The starting design is a 65-residue minibinder of three helices, lying across a helical surface of its target, biogenesis of lysosome-related organelles complex 1 subunit 7 from Spirurina. The structures and binding effects here all come from modelling, so experiments might tell a different story.

Target sequence: MAESSPDEVVDNGDMLLSDGIMGIIQPAIERLDSQVHAARASQYTLNMHIRELAQYLKEILEEQQAPYDLDLYVRKLDDSKKRVTAIGNVLQNVHDRLSRLQRNIARQAYQQKQRIIQPVPSPPNR

Starting binder: MSALEEIARDLVGAAVILQAIKNGDDEKLPEDPDGLDEYADEKLEDPEVRRKFEELLERLERAAS

Here is the predicted structure of the unmutated complex.
Amino acid sequence: MAESSPDEVVDNGDMLLSDGIMGIIQPAIERLDSQVHAARASQYTLNMHIRELAQYLKEILEEQQAPYDLDLYVRKLDDSKKRVTAIGNVLQNVHDRLSRLQRNIARQAYQQKQRIIQPVPSPPNR
Amino acid sequence: MSALEEIARDLVGAAVILQAIKNGDDEKLPEDPDGLDEYADEKLEDPEVRRKFEELLERLERAAS
Repeated sequence: MAESSPDEVVDNGDMLLSDGIMGIIQPAIERLDSQVHAARASQYTLNMHIRELAQYLKEILEEQQAPYDLDLYVRKLDDSKKRVTAIGNVLQNVHDRLSRLQRNIARQAYQQKQRIIQPVPSPPNR
Repeated sequence: MSALEEIARDLVGAAVILQAIKNGDDEKLPEDPDGLDEYADEKLEDPEVRRKFEELLERLERAAS
């Protein structure tokens, strides 16, 4: 009775990745990843439109056909481009986190199907 | 913090970051991973975000039983 080591083997599925848990997590990951993809497509399209408008304004300024002060609008476009770029960086980070989470969950589910041969007795990863 | 709690935090964290972008609050978002983690953790103090997190965690715990 005094041998308590098997408890760690029984708890080797620290994430407790049953089919029921995967049924909740997988659709949530897929929905969030779809939202990230849609946002990245919109960001790409907006960036292309910003570049086209900036080029058009640059051509007007070079020909000096604009009696208005277009420098303000050029600065606003540059700020918009910086904001789109920052959003793209955040979206890439979210995508990387979801991809890592999905791979970790899939690996744990596969290991549970293959019967865990020898779990490491080291402390769990949180 | 349990493995299910970490999963719930990661999912809700991603959702609140995406919601901030959708709401036009992206200027408040850090661009680095650690900063985004802190942002998401701070958003768990919002009662509505905490409610969604608790509901997800309860579903996960029920499924694990």

The binder's first helix runs along a hydrophobic strip extending from target L16 to V36 and including target I87, V90, V94 and L101. The following loop and second helix meet target R83, N89, N93 and R97, while the third helix rests on target I21, I24 and I25.

Each step makes substitutions in the binder and is compared with the reference, the best design so far. The residues they contact are the target's.

Step 1. Binder D10 grazes R97 and L101, D26 pairs with R83 and lies against I87, and P30 brushes V90. Do D10N, D26Y and P30E compromise binding?

Prediction: Yes, severely, and no reliable pose emerges. Removing the charge that pairs with R83 may contribute, but the three effects cannot be separated.

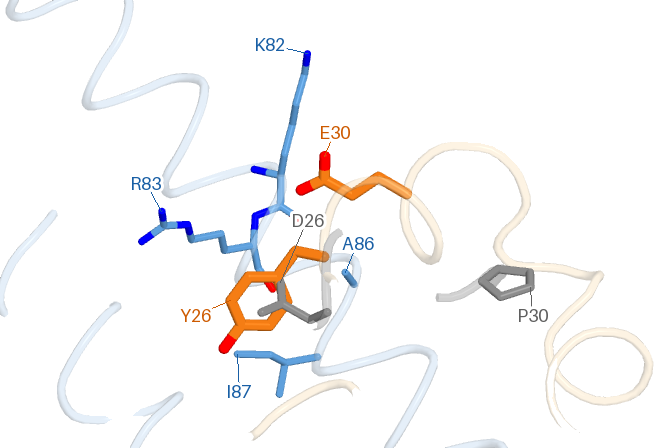
D26Y and P30E near target R83, A86 and I87, with old side chains gray, new ones orange and target residues blue. Dashes in these pictures mark polar contacts in a single prediction; only those that persist from model to model count as bonds in the text.

Step 2. Binder I21 nestles among I87, V90 and L91. Could I21K, together with D10M beside R97, cost the binder some of its grip?

Prediction: Yes, the modelled grip loosens greatly and the placement becomes uncertain. Lysine's charge probably suits that hydrophobic cluster poorly.

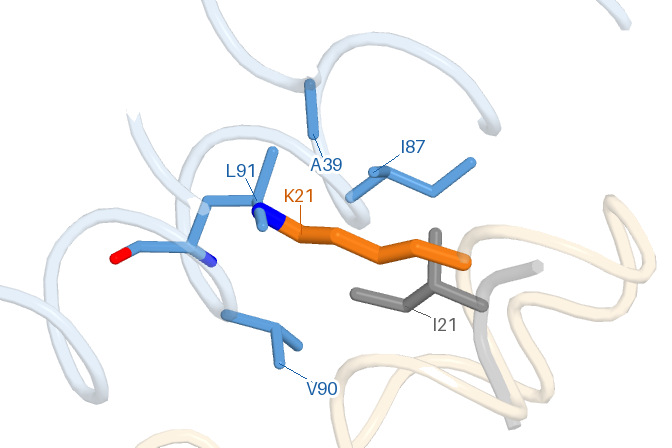
I21K laid onto the earlier pose, near target I87, V90 and L91.

Step 3. Binder L4 touches L16 and I21, A14 sits lightly against L32, V94 and L98, and R59 leans on I24. Does the L4F, A14W, R59V variant retain less affinity?

Prediction: Yes, far less, with no trustworthy pose. Tryptophan may be too bulky for alanine's space.

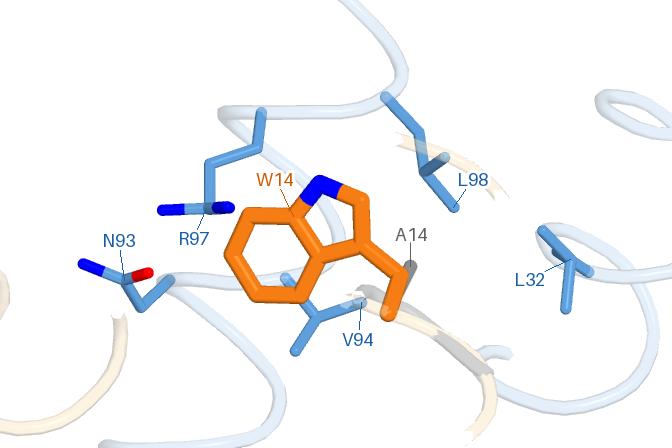
A14W laid onto the earlier pose, near target L32, V94 and L98.

Step 4. Binder I17 rests on V94, and R59 on I24. What is the expected affinity change for I17Y with R59L?

Prediction: A large decrease. The model cannot place this variant confidently, so no contacts explain the result.

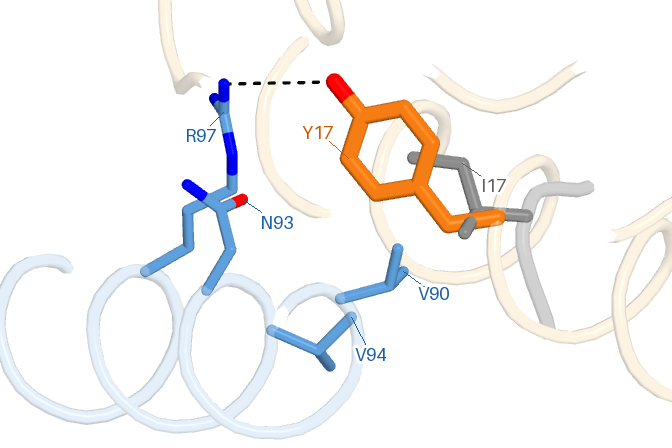
I17Y near target V90, N93, V94 and R97.

Step 5. Binder S2 has no lasting partner, D10 only grazes R97 and L101, and L11 touches A28, I29 and L101. Do S2T, D10E and L11I compromise binding?

Prediction: No, computed binding improves greatly, and all three carry forward into a new reference. E10 forms a salt bridge with R97, plausibly because glutamate reaches one carbon farther than aspartate. I11 keeps A28, while T2 stays clear of the target.

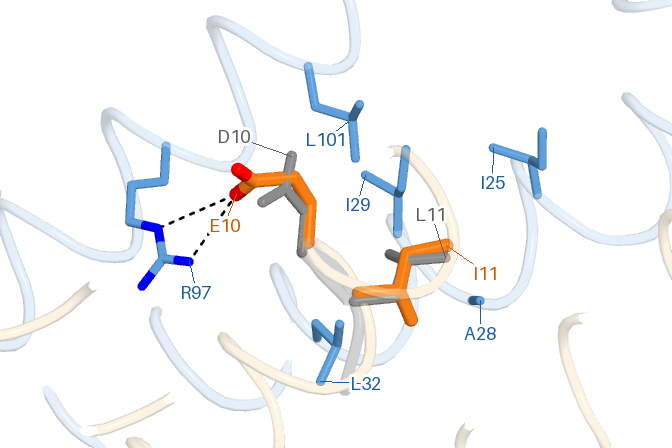
L11I and D10E near target A28, I29, R97 and L101.

Step 6. Binder E10 now pairs with R97, and the backbone of G24 hydrogen-bonds to R83. Could E10D and G24F cost some grip?

Prediction: Yes, the predicted grip loosens sharply. Both interactions vanish, as do binder L29's contact with V90 and binder E31's hydrogen bond to N89. The shorter acid seems to fall short, and replacing flexible glycine may also distort the loop.

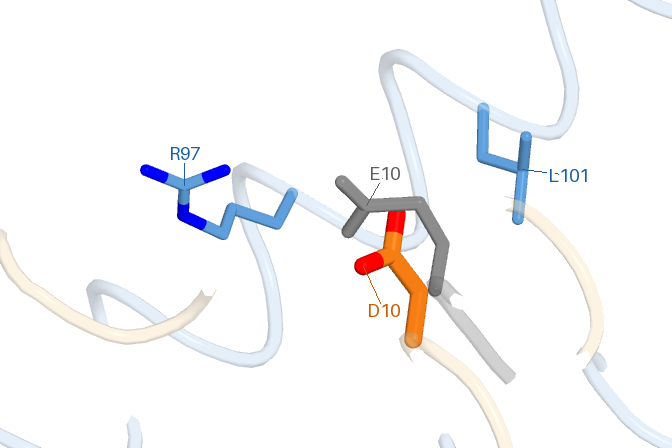
E10D near target R97 and L101.

Step 7. Binder E31 lies against A86 and hydrogen-bonds to N89, while R59 touches I24. Does the E31S, R59L variant retain less affinity?

Prediction: Yes, much less. S31 hardly reaches N89, L59 hardly reaches I24, and binder G24 loses its bond to R83. Both sites may benefit from longer side chains.

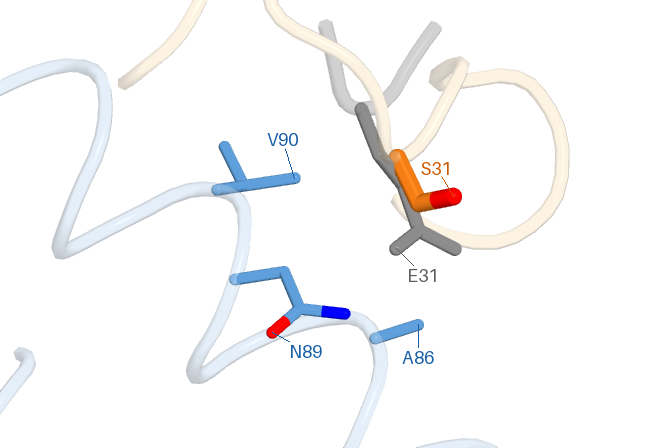
E31S near target A86, N89 and V90.

Step 8. Binder I11 contacts A28, I17 contacts V94, and D32 skims N93. What affinity change is expected for I11V, I17V and D32L?

Prediction: A decrease. V17 keeps V94, but V11 only brushes its neighbours and L32 of the binder finds no partner. The loop's hydrogen bonds to R83 and N89 also disappear. The smaller valines may fill the interface less snugly.

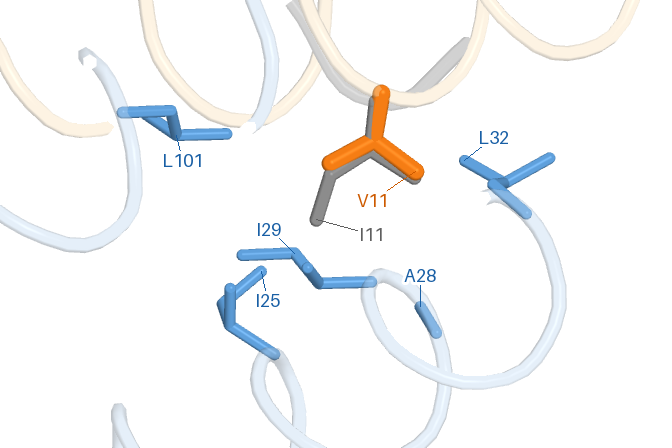
I11V near target I25, A28, L32 and L101.

Step 9. Binder I17 sits on V94, A64 touches target I21, and S65 makes no regular contact. Do I17E, A64V and S65M compromise binding?

Prediction: Yes, heavily, despite new contacts. E17 bonds to N93 and R97, V64 adds target L17, and M65 grazes it, while binder E31 loses A86 and N89. Partly burying a charge against V94 may cost more than the new bonds return.

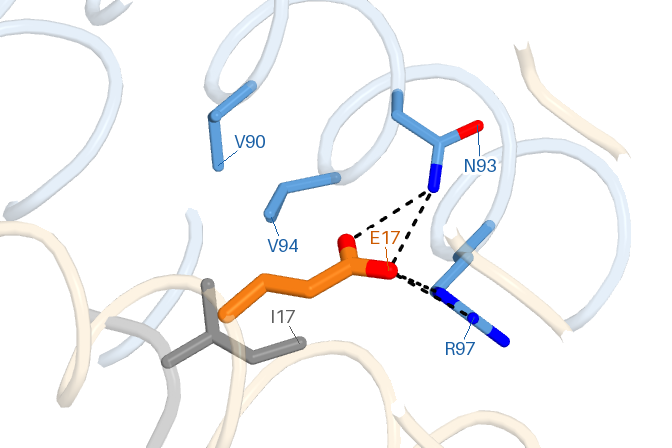
I17E near target N93, V94 and R97.

Step 10. Binder A14 lightly touches L32, V94 and L98, and A40 has no steady partner. Could A14D and A40I cost some grip?

Prediction: No, the modelled grip tightens, and both join the reference. D14 lies against V94 and forms a salt bridge with R97, which I40 just reaches. That pairing is a plausible source of the gain, even though binder R9 now brings a like charge near R97.

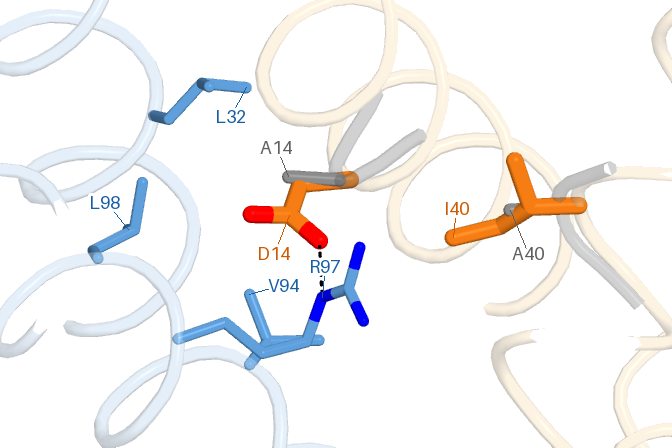
A14D and A40I near target L32, V94, R97 and L98.

Step 11. Binder L18 fits among L32, V36 and V94, and I21 among I87, V90 and L91. Does the L18F, I21L variant retain less affinity?

Prediction: Yes, it retains less. L21 keeps the same partners, but F18 trades L32 and V94 for Q35, A39 and L91. The ring may fit this pocket less well than leucine.

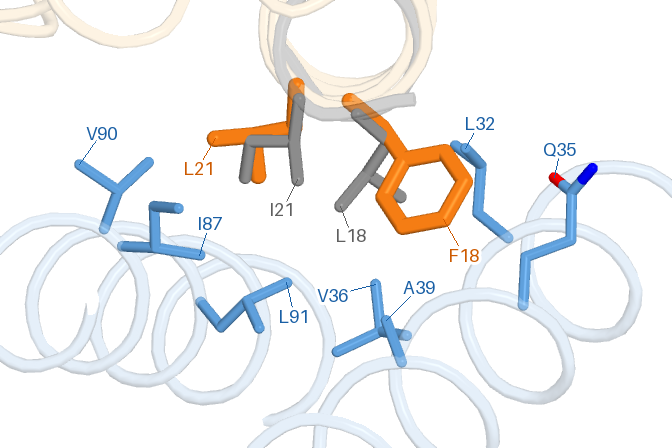
L18F and I21L near target L32, V36, I87 and L91.

Step 12. Binder I11 rests on A28, while D14 touches V94 and pairs with R97. What is the expected affinity change for I11L with D14H?

Prediction: A decrease. L11 keeps A28 and H14 still touches V94 and R97, but the salt bridge is gone, a likely cost. Binder A3, L4 and I7 also lose contact with target M15.

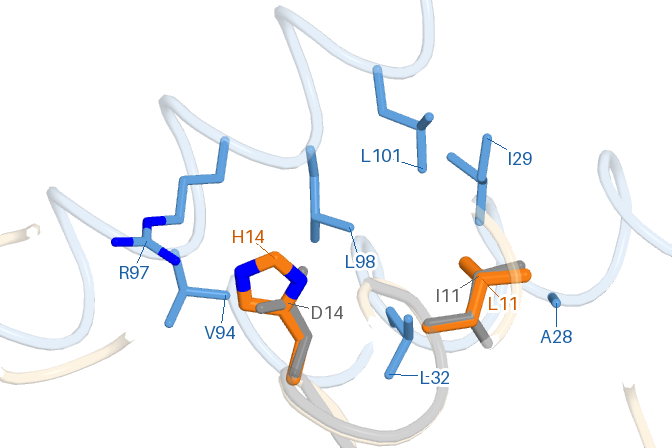
D14H and I11L near target A28, V94 and R97.

Step 13. Binder A3 touches M15, L18 meets L32, V36 and V94, and I21 meets I87, V90 and L91. Do A3G, L18E and I21T compromise binding?

Prediction: Yes, by a wide margin. G3 loses its partner, and E18 and T21 make only glancing contacts. Polar side chains probably cover this greasy centre poorly.

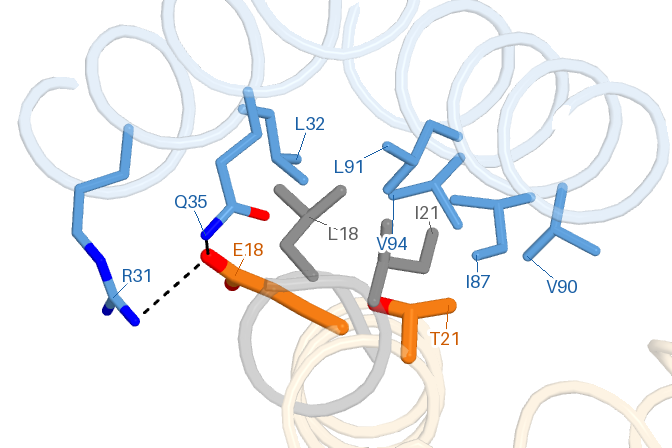
L18E and I21T near target L32, Q35, V90 and L91.

Step 14. Binder D14 pairs with R97, and L18 fills the space by L32, V36 and V94. Could D14L and L18S cost some grip?

Prediction: Yes, the computed grip weakens greatly. L14 adds contacts with L32 and L98 but cannot form the salt bridge, and S18 of the binder scarcely reaches Q35 and V36. The extra packing apparently fails to offset these losses.

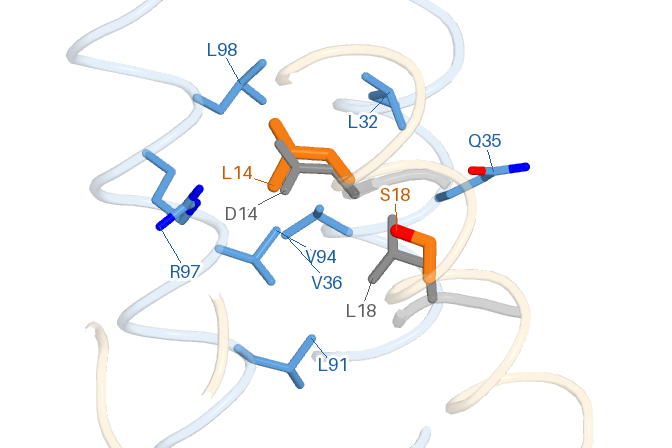
D14L and L18S near target L32, V36, V94 and R97.

Step 15. Binder L18 occupies its hydrophobic pocket, D26 meets R83 and I87, and D32 skims N93. Does the L18F, D26F, D32Y variant retain less affinity?

Prediction: Yes, far less, and no dependable pose is found. L18F still allowed a pose in step 11, which casts suspicion on replacing the loop's two acids with rings.

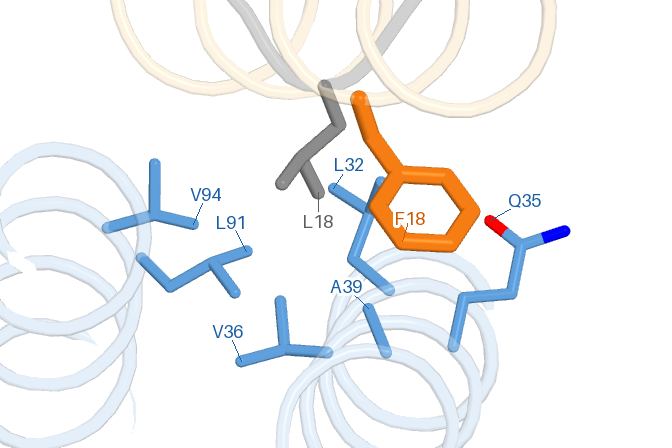
L18F near target L32, V36, L91 and V94.

Step 16. Binder D14 contacts V94 and R97, and R59 lies on I24. What affinity change is expected for D14F with R59M?

Prediction: A large decrease. M59 keeps I24 and F14 adds L32 and L98, but the salt bridge and the first helix's contacts with M15 disappear. Again, charge seems more useful than bulk at position 14.

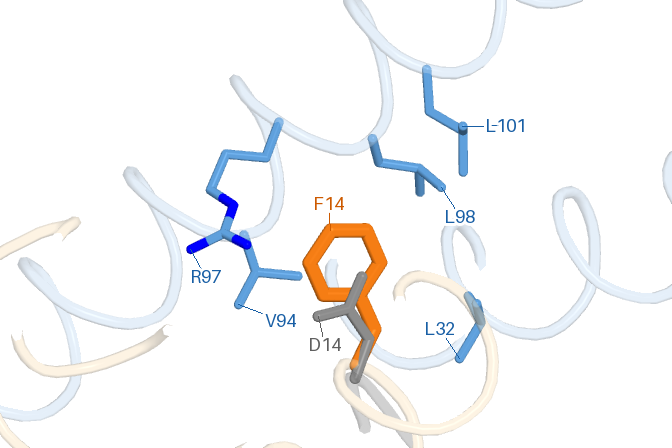
D14F near target L32, V94, R97 and L98.

Step 17. Binder L4 touches M15, while A63 sits against target G20 and I21 and bonds through its backbone to target S18. Do L4W and A63L compromise binding?

Prediction: Yes, they weaken it. W4 moves to target I21, and L63 touches target I21 and I24 but loses the hydrogen bond. Contacts with M15 go too, suggesting that the larger side chains crowd this end of the site.

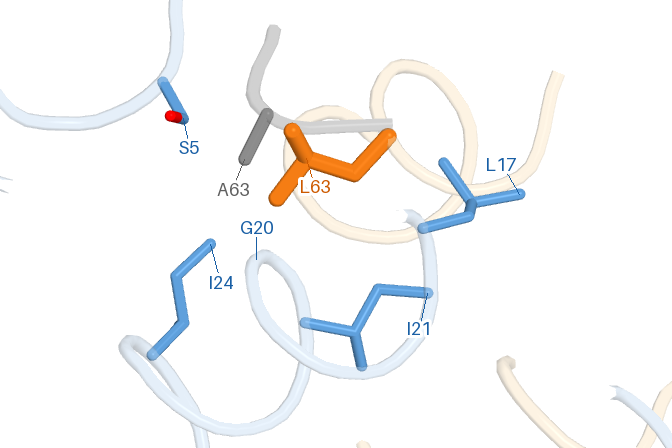
A63L near target G20, I21 and I24.

Step 18. Binder L18 contacts L32, V36 and V94, while L56 just grazes I24. Could L18D and L56F cost some grip?

Prediction: Yes, the predicted grip loosens markedly. F56 settles against I24 and A28, but D18 only skims Q35 and V36. A short, charged side chain probably leaves the hydrophobic pocket unsatisfied.

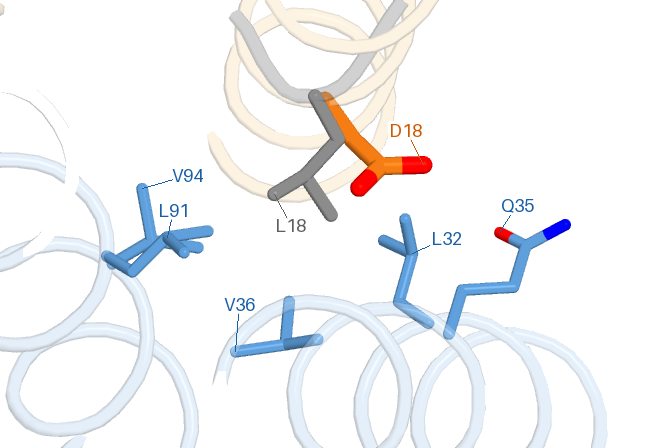
L18D near target L32, Q35, V36 and V94.

The best design overall comes from step 10 and carries S2T, D10E, L11I, A14D and A40I. It has a confidently modelled interface and is predicted to bind far better than the start.

Final binder: MTALEEIAREIVGDAVILQAIKNGDDEKLPEDPDGLDEYIDEKLEDPEVRRKFEELLERLERAAS

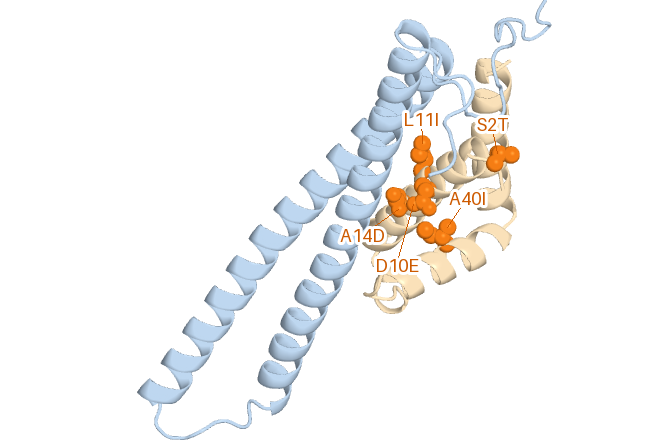
The whole final complex, with the target pale blue, the binder pale orange and side chains that differ from the start as orange spheres.

Because substitutions always came in groups, preferences at single positions remain inferences. The predictions favor a hydrophobic centre of medium-sized aliphatic side chains: binder I11 on target A28, I17 on target V94, L18 among target L32, V36 and V94, and I21 against target I87, V90 and L91.

Around that centre they favor acids. Binder E10, D14 and D37 surround target R97, with glutamate's reach apparently useful at position 10. In the binder's loop, D26 pairs with target R83 and E31 bonds to target N89. At the other end, the favored design keeps binder L4 and I7 on target M15, R59 and L60 on target I24, and small alanines at 63 and 64 against target I21.

The predictions argue against polar or charged side chains at binder positions 17, 18 and 21, aromatic rings at 4, 14, 17, 18, 24 and 26, and giving up the salt bridges to target R97 for extra packing.